Interviewer: The surface this nanobody covers combines a strand and a neighbouring helical face of a DUF6883 domain-containing protein from Methylobacteriaceae.

The target sequence is: MIDEGWWPVLEIPDGKLVDYLLNPEHPTGGPKARFFLSFGFDRSRPQELGRALLAQADALYGTEALRLVQVDGRVRLVVEGPIAAPDGRRPRVRVVWQQQAAIAWRLITAVPLTR

The starting nanobody is: QVQLVESGGGLVQAGGSLRLSCAASGRPASKYNMGWYRQAPGKQRELVAAISVDGTTEYGDFVKGRFTISRGNAKNTVYLQMNSLSVEDTAVYYCAATPPLKIDSGSRWYEFFIYWGQGTQVTVSS

Structure prediction before any mutation:
Amino acid sequence: MIDEGWWPVLEIPDGKLVDYLLNPEHPTGGPKARFFLSFGFDRSRPQELGRALLAQADALYGTEALRLVQVDGRVRLVVEGPIAAPDGRRPRVRVVWQQQAAIAWRLITAVPLTR
Amino acid sequence: QVQLVESGGGLVQAGGSLRLSCAASGRPASKYNMGWYRQAPGKQRELVAAISVDGTTEYGDFVKGRFTISRGNAKNTVYLQMNSLSVEDTAVYYCAATPPLKIDSGSRWYEFFIYWGQGTQVTVSS
């Protein structure tokens, strides 16, 4: 499915970085945001997180760290592994993308991995 | 997972032309959105040109039709043809790559480059 020389088109929804993953006051995203902020990510530079999430997916393409799963009739791409943080650390995160079209995947969330 | 190496920089007189090349290894350049950025001493890095996997191009405002980004016949190269060079074009030029992506509220995908080359110096003398 993810082969034939095509990498899926990854989509980051408007506001997903600034209003959710980097917003410590978001009702459900707050703890995630505090996690990312603690590693030097910054709401005023959301592209740094976006680049880190894209780099994770690209680095793990074709490995066991990247899985296709079905949730409620929808296909999701789950990517687990380290991301490069601005403070030089490499926290491990699970990033979930959801299929929007044959080769298009929209960012749903990113959460810290325990263990 | 891709390494980028620029070439073709050097010294050129104002009004002249240069062609920069970017060679990708690890994965083919054809799998990535590709771009060229430049940075002069003391200035912020700025977009010169970008080309998506589907061939859509973007250029910095200062280019004004003088530069053209293109992909080579082989899957591994990207070029920047620079014509009508002026002293203001003096900078280090960097090749960059990012996987295909879409940003919902605009076409700012070229802000998300994740692989960078070492840069090549272009110096324009008057």

How do they meet?

Designer: The structures are predicted, and every verdict on binding is computed from them rather than measured. With each chain numbered sequentially, the binder's CDR3 runs along the strand, pairing backbones with target Leu10 and Ile12. Binder Phe112 and Ile114 lie against the helix, while binder Arg27, Tyr32, Pro99 and Tyr115 surround target Asp58. Each candidate is compared with its parent, the best design so far.

Interviewer: What happens with Lys31 to Asp in CDR1 and Leu101 to Asp in CDR3?

Designer: Computed binding drops sharply. The original residues only graze the target, Lys31 near its Glu4 and Leu101 near its Val9, Leu10 and Leu54. The candidate has no reliable pose, so I can only infer that negative charges suit neither the acidic nor the nonpolar setting.

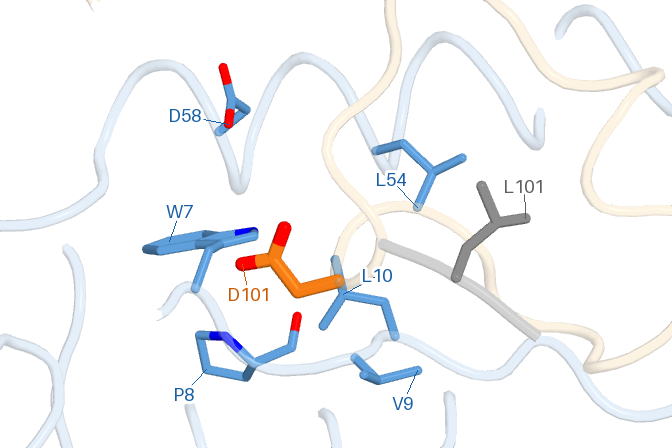
Leu101 to Asp is laid onto the parent's pose near target Val9, Leu10 and Leu54, with the old side chain gray, the new one orange and target residues blue. Here and below, any dashes link polar atoms that lie close in one sampled model; the text counts only contacts that most of the models share.

Interviewer: And Leu101 to Val with Asp104 to Ile, both in CDR3?

Designer: That candidate ranks far better and becomes the parent. Val101 nestles against target Ile12 and Leu54. Asp104 offers a salt bridge to target Arg106 but sits near the like charge of target Glu11. Ile104 rests against both and against target Pro13, and its backbone bonds to target Ile12 and Asp14. Less repulsion and longer backbone pairing plausibly outweigh the lost polar contacts, including binder Lys102's salt bridge to Glu11, though the swaps share the credit.

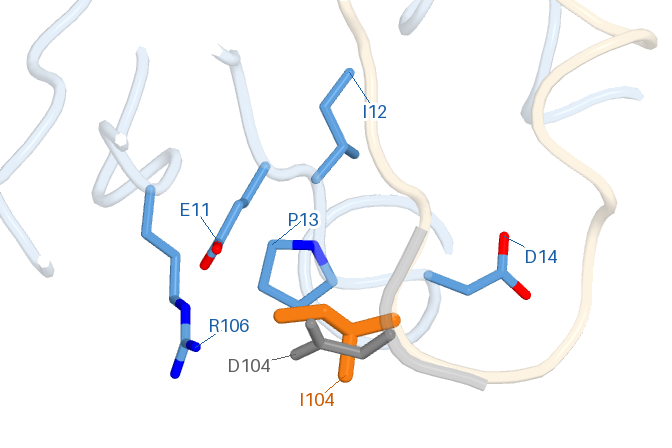
Asp104 to Ile is shown with target Glu11, Ile12, Pro13, Asp14 and Arg106.

Interviewer: How about Ile104 to Asp with Ser107 to Ala, in the same loop?

Designer: It is predicted to bind much worse. Asp104 touches target Pro13 and Asp14 but lacks isoleucine's backbone pairing. Alanine has no hydroxyl, and Ser107's hydrogen bonds to target Asp14 and Gln47 disappear. Either loss could matter.

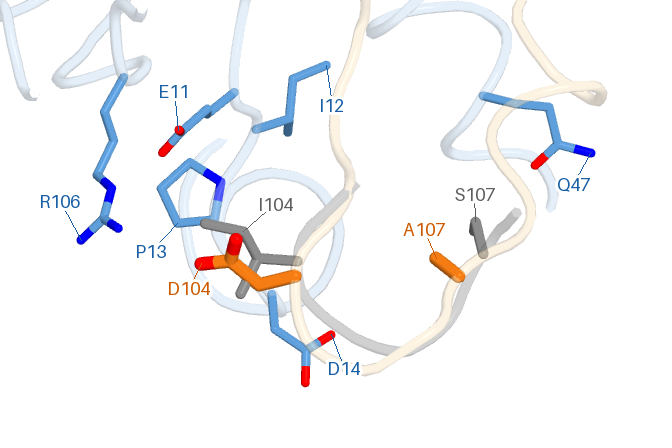
Ile104 to Asp and Ser107 to Ala appear near target Pro13, Asp14, Gln47 and Arg106.

Interviewer: Suppose Ile104 to Asp comes with Pro100 to Arg, also in CDR3?

Designer: Computed binding goes down. Arg100 keeps proline's backbone bond to target Leu10 but leaves target Trp7. Asp104 forms a salt bridge with target Arg106, yet lies close to the negative target Asp14. This again suggests that an acid is awkward here, even with a positive partner available.

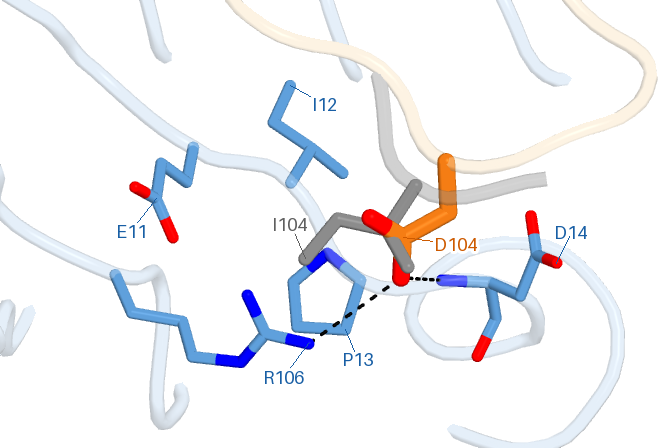
Ile104 to Asp is drawn among target Glu11, Asp14 and Arg106.

Interviewer: What of Lys102 to His and Ile103 to Met, between those positions?

Designer: The pair ranks far worse. Lys102 pairs backbones with target Leu10 and Ile12, whereas His102 holds only Leu10. Met103 reaches target Glu11, while the parent's Ile103 has little contact, but binder Ile104 loses target Pro13, Asp14 and Arg106. The loop seems to peel away from the strand.

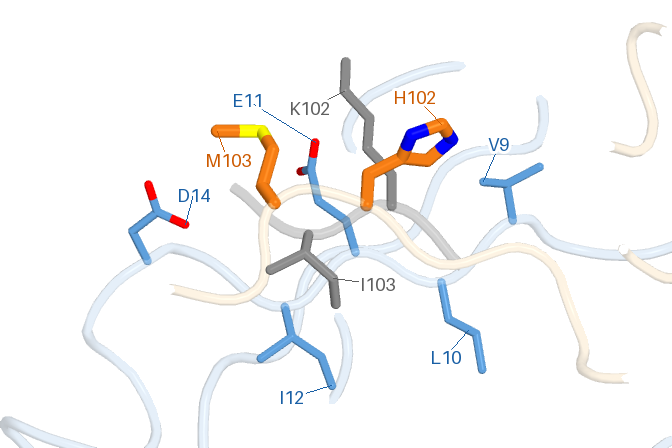
Lys102 to His and Ile103 to Met are shown along target Leu10, Glu11 and Ile12.

Interviewer: Further along CDR3, what do Phe112 to Ile and Ile114 to Val do?

Designer: They lower computed binding steeply. Ile112 no longer reaches target Gln47, Val114 loses target Arg51, and binder Glu111 gives up its hydrogen bond to Gln47. Both smaller side chains still touch target Leu54, but probably cover too little of the helix.

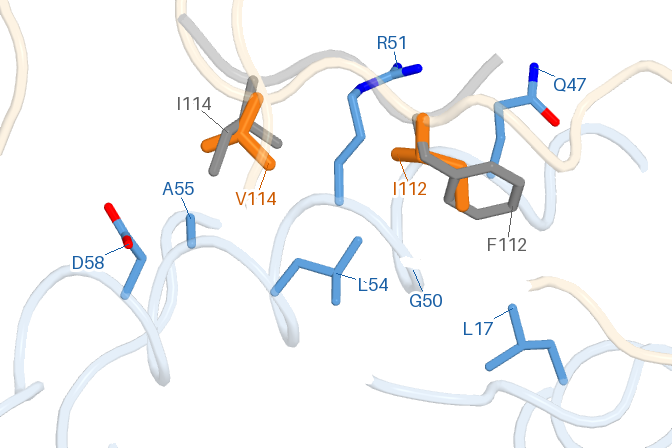
Phe112 to Ile and Ile114 to Val face target Gln47, Arg51, Leu54 and Ala55.

Interviewer: And Val101 to Ile with Gly106 to Arg, within CDR3?

Designer: This one is predicted to bind worse. Arg106 makes a salt bridge with target Asp14, which glycine only brushes. Ile101 retains target Leu54 but loses target Ile12. Valine may fit better, or the loop may need glycine's flexibility.

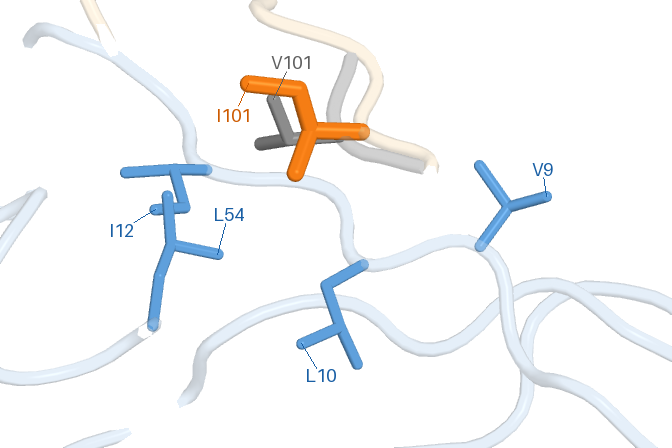
Val101 to Ile appears beside target Leu10, Ile12 and Leu54.

Interviewer: What about Pro99 to Leu and Pro100 to Arg, early in CDR3?

Designer: The candidate ranks worse. Leu99 keeps target Asp58 and adds target Trp7 and Leu54, while Arg100 loses Trp7. The contacts alone don't explain the decline; perhaps the rigid prolines hold the loop in shape.

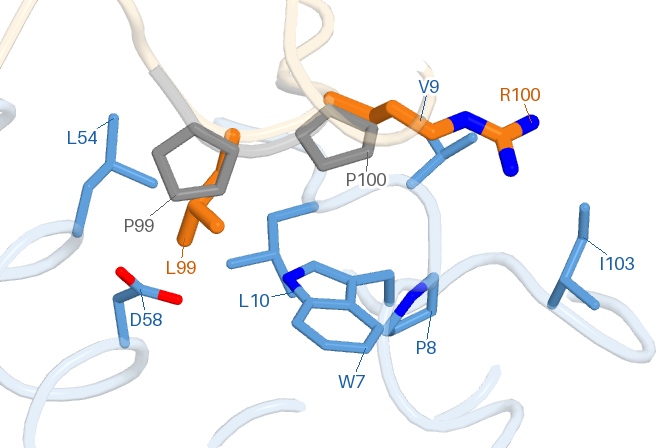
Pro99 to Leu and Pro100 to Arg are drawn with target Trp7, Val9, Leu54 and Asp58.

Interviewer: How does Lys31 to Tyr with Phe112 to Met fare?

Designer: Computed binding falls a long way. In this parent, Lys31 lies against target Trp7 and forms a salt bridge with target Asp3; tyrosine trades these for contact with target Glu4. Met112 touches the same helix residues as phenylalanine, although binder Glu111 loses its bond to target Gln47. The missing charge or the missing flat ring could be responsible.

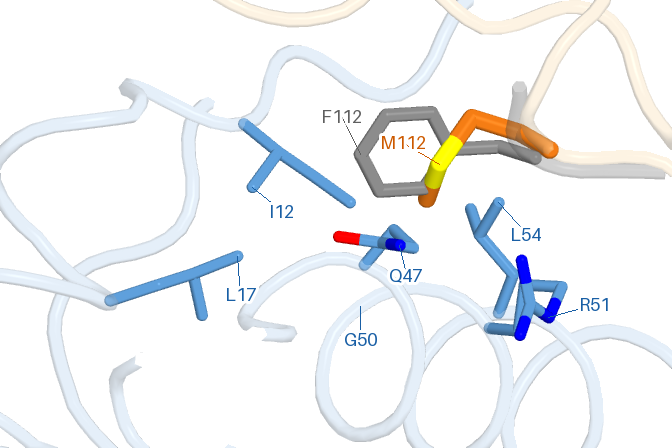
Phe112 to Met is shown against target Gln47, Gly50, Arg51 and Leu54.

Interviewer: Take Lys31 to Ala and Tyr32 to Val, both in CDR1.

Designer: Together they rank much worse. Neither new residue keeps a lasting contact. Lys31's salt bridge goes, as do Tyr32's contact with target Trp7 and hydrogen bond to target Asp58. These short side chains presumably cannot span the gap.

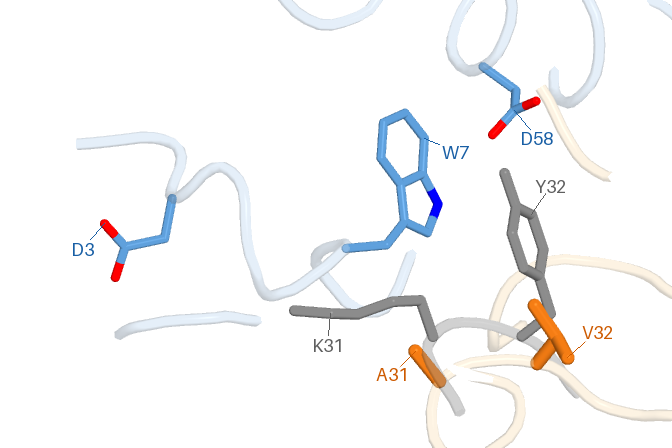
Lys31 to Ala and Tyr32 to Val appear with target Asp3, Trp7 and Asp58.

Interviewer: And Arg27 to His in CDR1, with Ile103 to Gly?

Designer: It is predicted to bind far worse, and no trustworthy pose emerges. The parent's Arg27 touches target Trp7 and forms a salt bridge with target Asp58, which a shorter, mostly neutral histidine is unlikely to reproduce. Ile103 hardly meets the target, but glycine there might loosen the paired backbone.

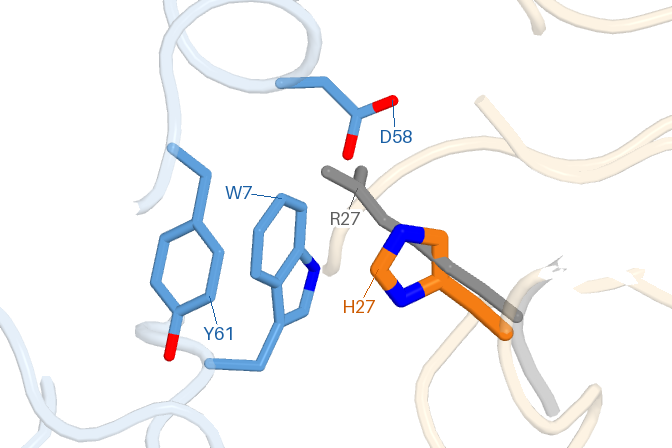
Arg27 to His is drawn near target Trp7, Asp58 and Tyr61.

Interviewer: What comes of Ser105 to Gly and Ser107 to Leu, midway through CDR3?

Designer: Computed binding goes up, making this the new parent. Position 105 only skims target Asp14 either way. Leu107 replaces serine's hydrogen bonding to target Asp14 and Gln47 with packing against both, and the backbones of binder Gly106 and Leu107 now bond to Asp14. Glycine may permit a turn that leucine then supports, but their effects aren't separated.

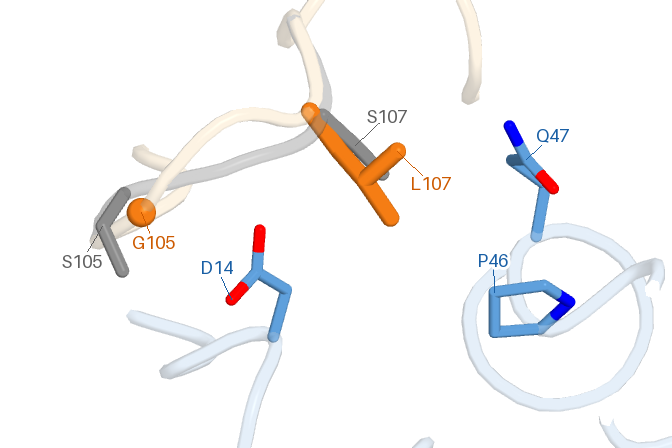
Ser105 to Gly and Ser107 to Leu are shown with target Asp14, Pro46 and Gln47.

Interviewer: How about Thr98 to Ser, at the base of CDR3, with Leu107 to Val?

Designer: That ranks worse. Thr98's faint touch on target Leu54 vanishes, and Val107 keeps none of leucine's contacts. Binder Gly106 also loses its bond to target Asp14, so leucine's longer reach may help seat this turn.

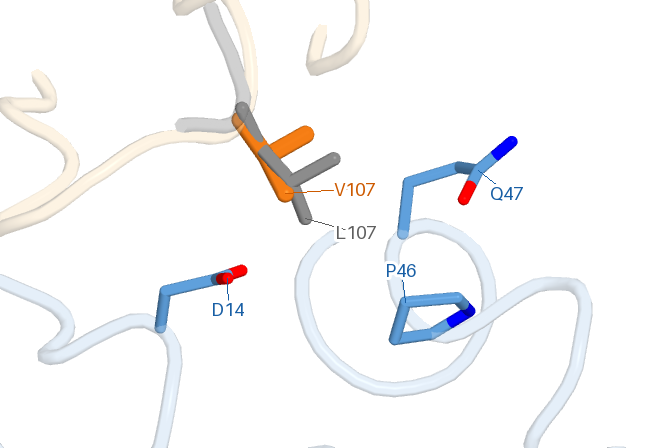
Leu107 to Val appears beside target Asp14, Pro46 and Gln47.

Interviewer: And Arg27 to Leu with Tyr115 to Asp, at CDR3's far end?

Designer: Predicted binding weakens. Leu27 loses arginine's salt bridge to target Asp58 and its contacts with target Trp7 and Tyr61. Where Tyr115 hydrogen-bonds to Asp58, Asp115 brings a like charge, which probably repels it.

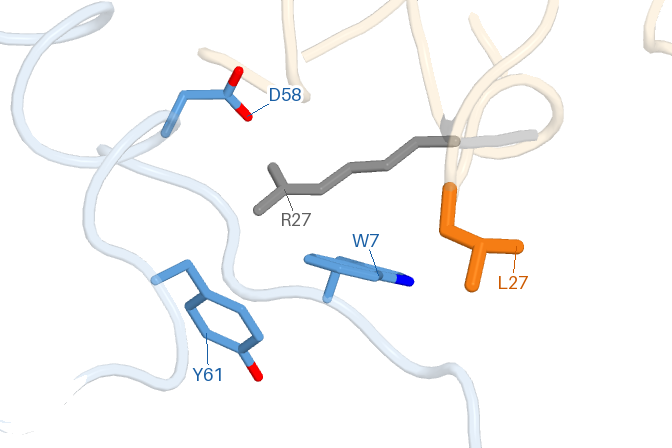
Arg27 to Leu is shown by target Trp7, Asp58 and Tyr61.

Interviewer: What if Arg27 to Leu comes with Val101 to Phe?

Designer: The candidate ranks far worse. Arginine's contacts disappear again. Phe101 keeps target Leu54 but exchanges target Ile12 for Leu10, while binder Pro100 loses target Trp7 and Val9, and binder Ile104 loses target Arg106. The bulky ring may wedge the loop outward.

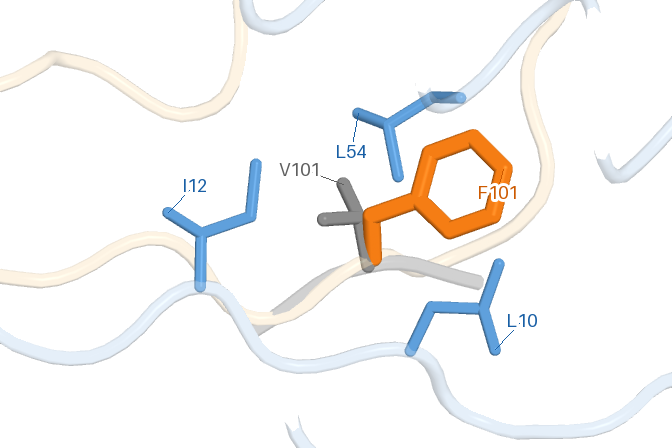
Val101 to Phe is drawn among target Leu10, Ile12 and Leu54.

Interviewer: Which design ranks best overall?

Designer: The one carrying Leu101 to Val, Asp104 to Ile, Ser105 to Gly and Ser107 to Leu. It is predicted to bind far better than the start, with a confidently modelled interface.

Its sequence is: QVQLVESGGGLVQAGGSLRLSCAASGRPASKYNMGWYRQAPGKQRELVAAISVDGTTEYGDFVKGRFTISRGNAKNTVYLQMNSLSVEDTAVYYCAATPPVKIIGGLRWYEFFIYWGQGTQVTVSS

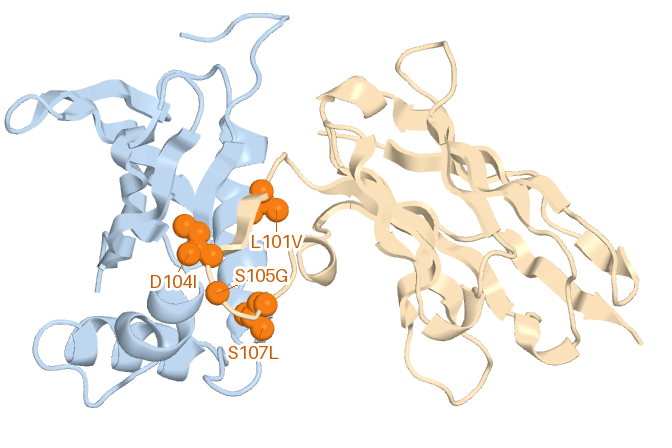
The whole final complex shows the target in pale blue and the binder in pale orange, with side chains that differ from the start as orange spheres.

Interviewer: So what does this target want from a binder?

Designer: The swaps come in pairs, so individual preferences are inferred. Along the target's strand, the predictions favor backbone pairing through binder Pro100, Lys102 and a nonpolar Ile104, with a compact valine at 101. Beside target Asp14, they favor glycines at binder 105 and 106 followed by leucine. On the helix, they prefer large hydrophobic side chains, binder Phe112 and Ile114. Around target Trp7 and Asp58, they favor long positive or hydrogen-bonding side chains: binder Arg27, Lys31, Tyr32 and Tyr115. They disfavor acids near the target's acids, bulk at binder 101, replacing the CDR3 prolines, and shortening the side chains that reach the helix.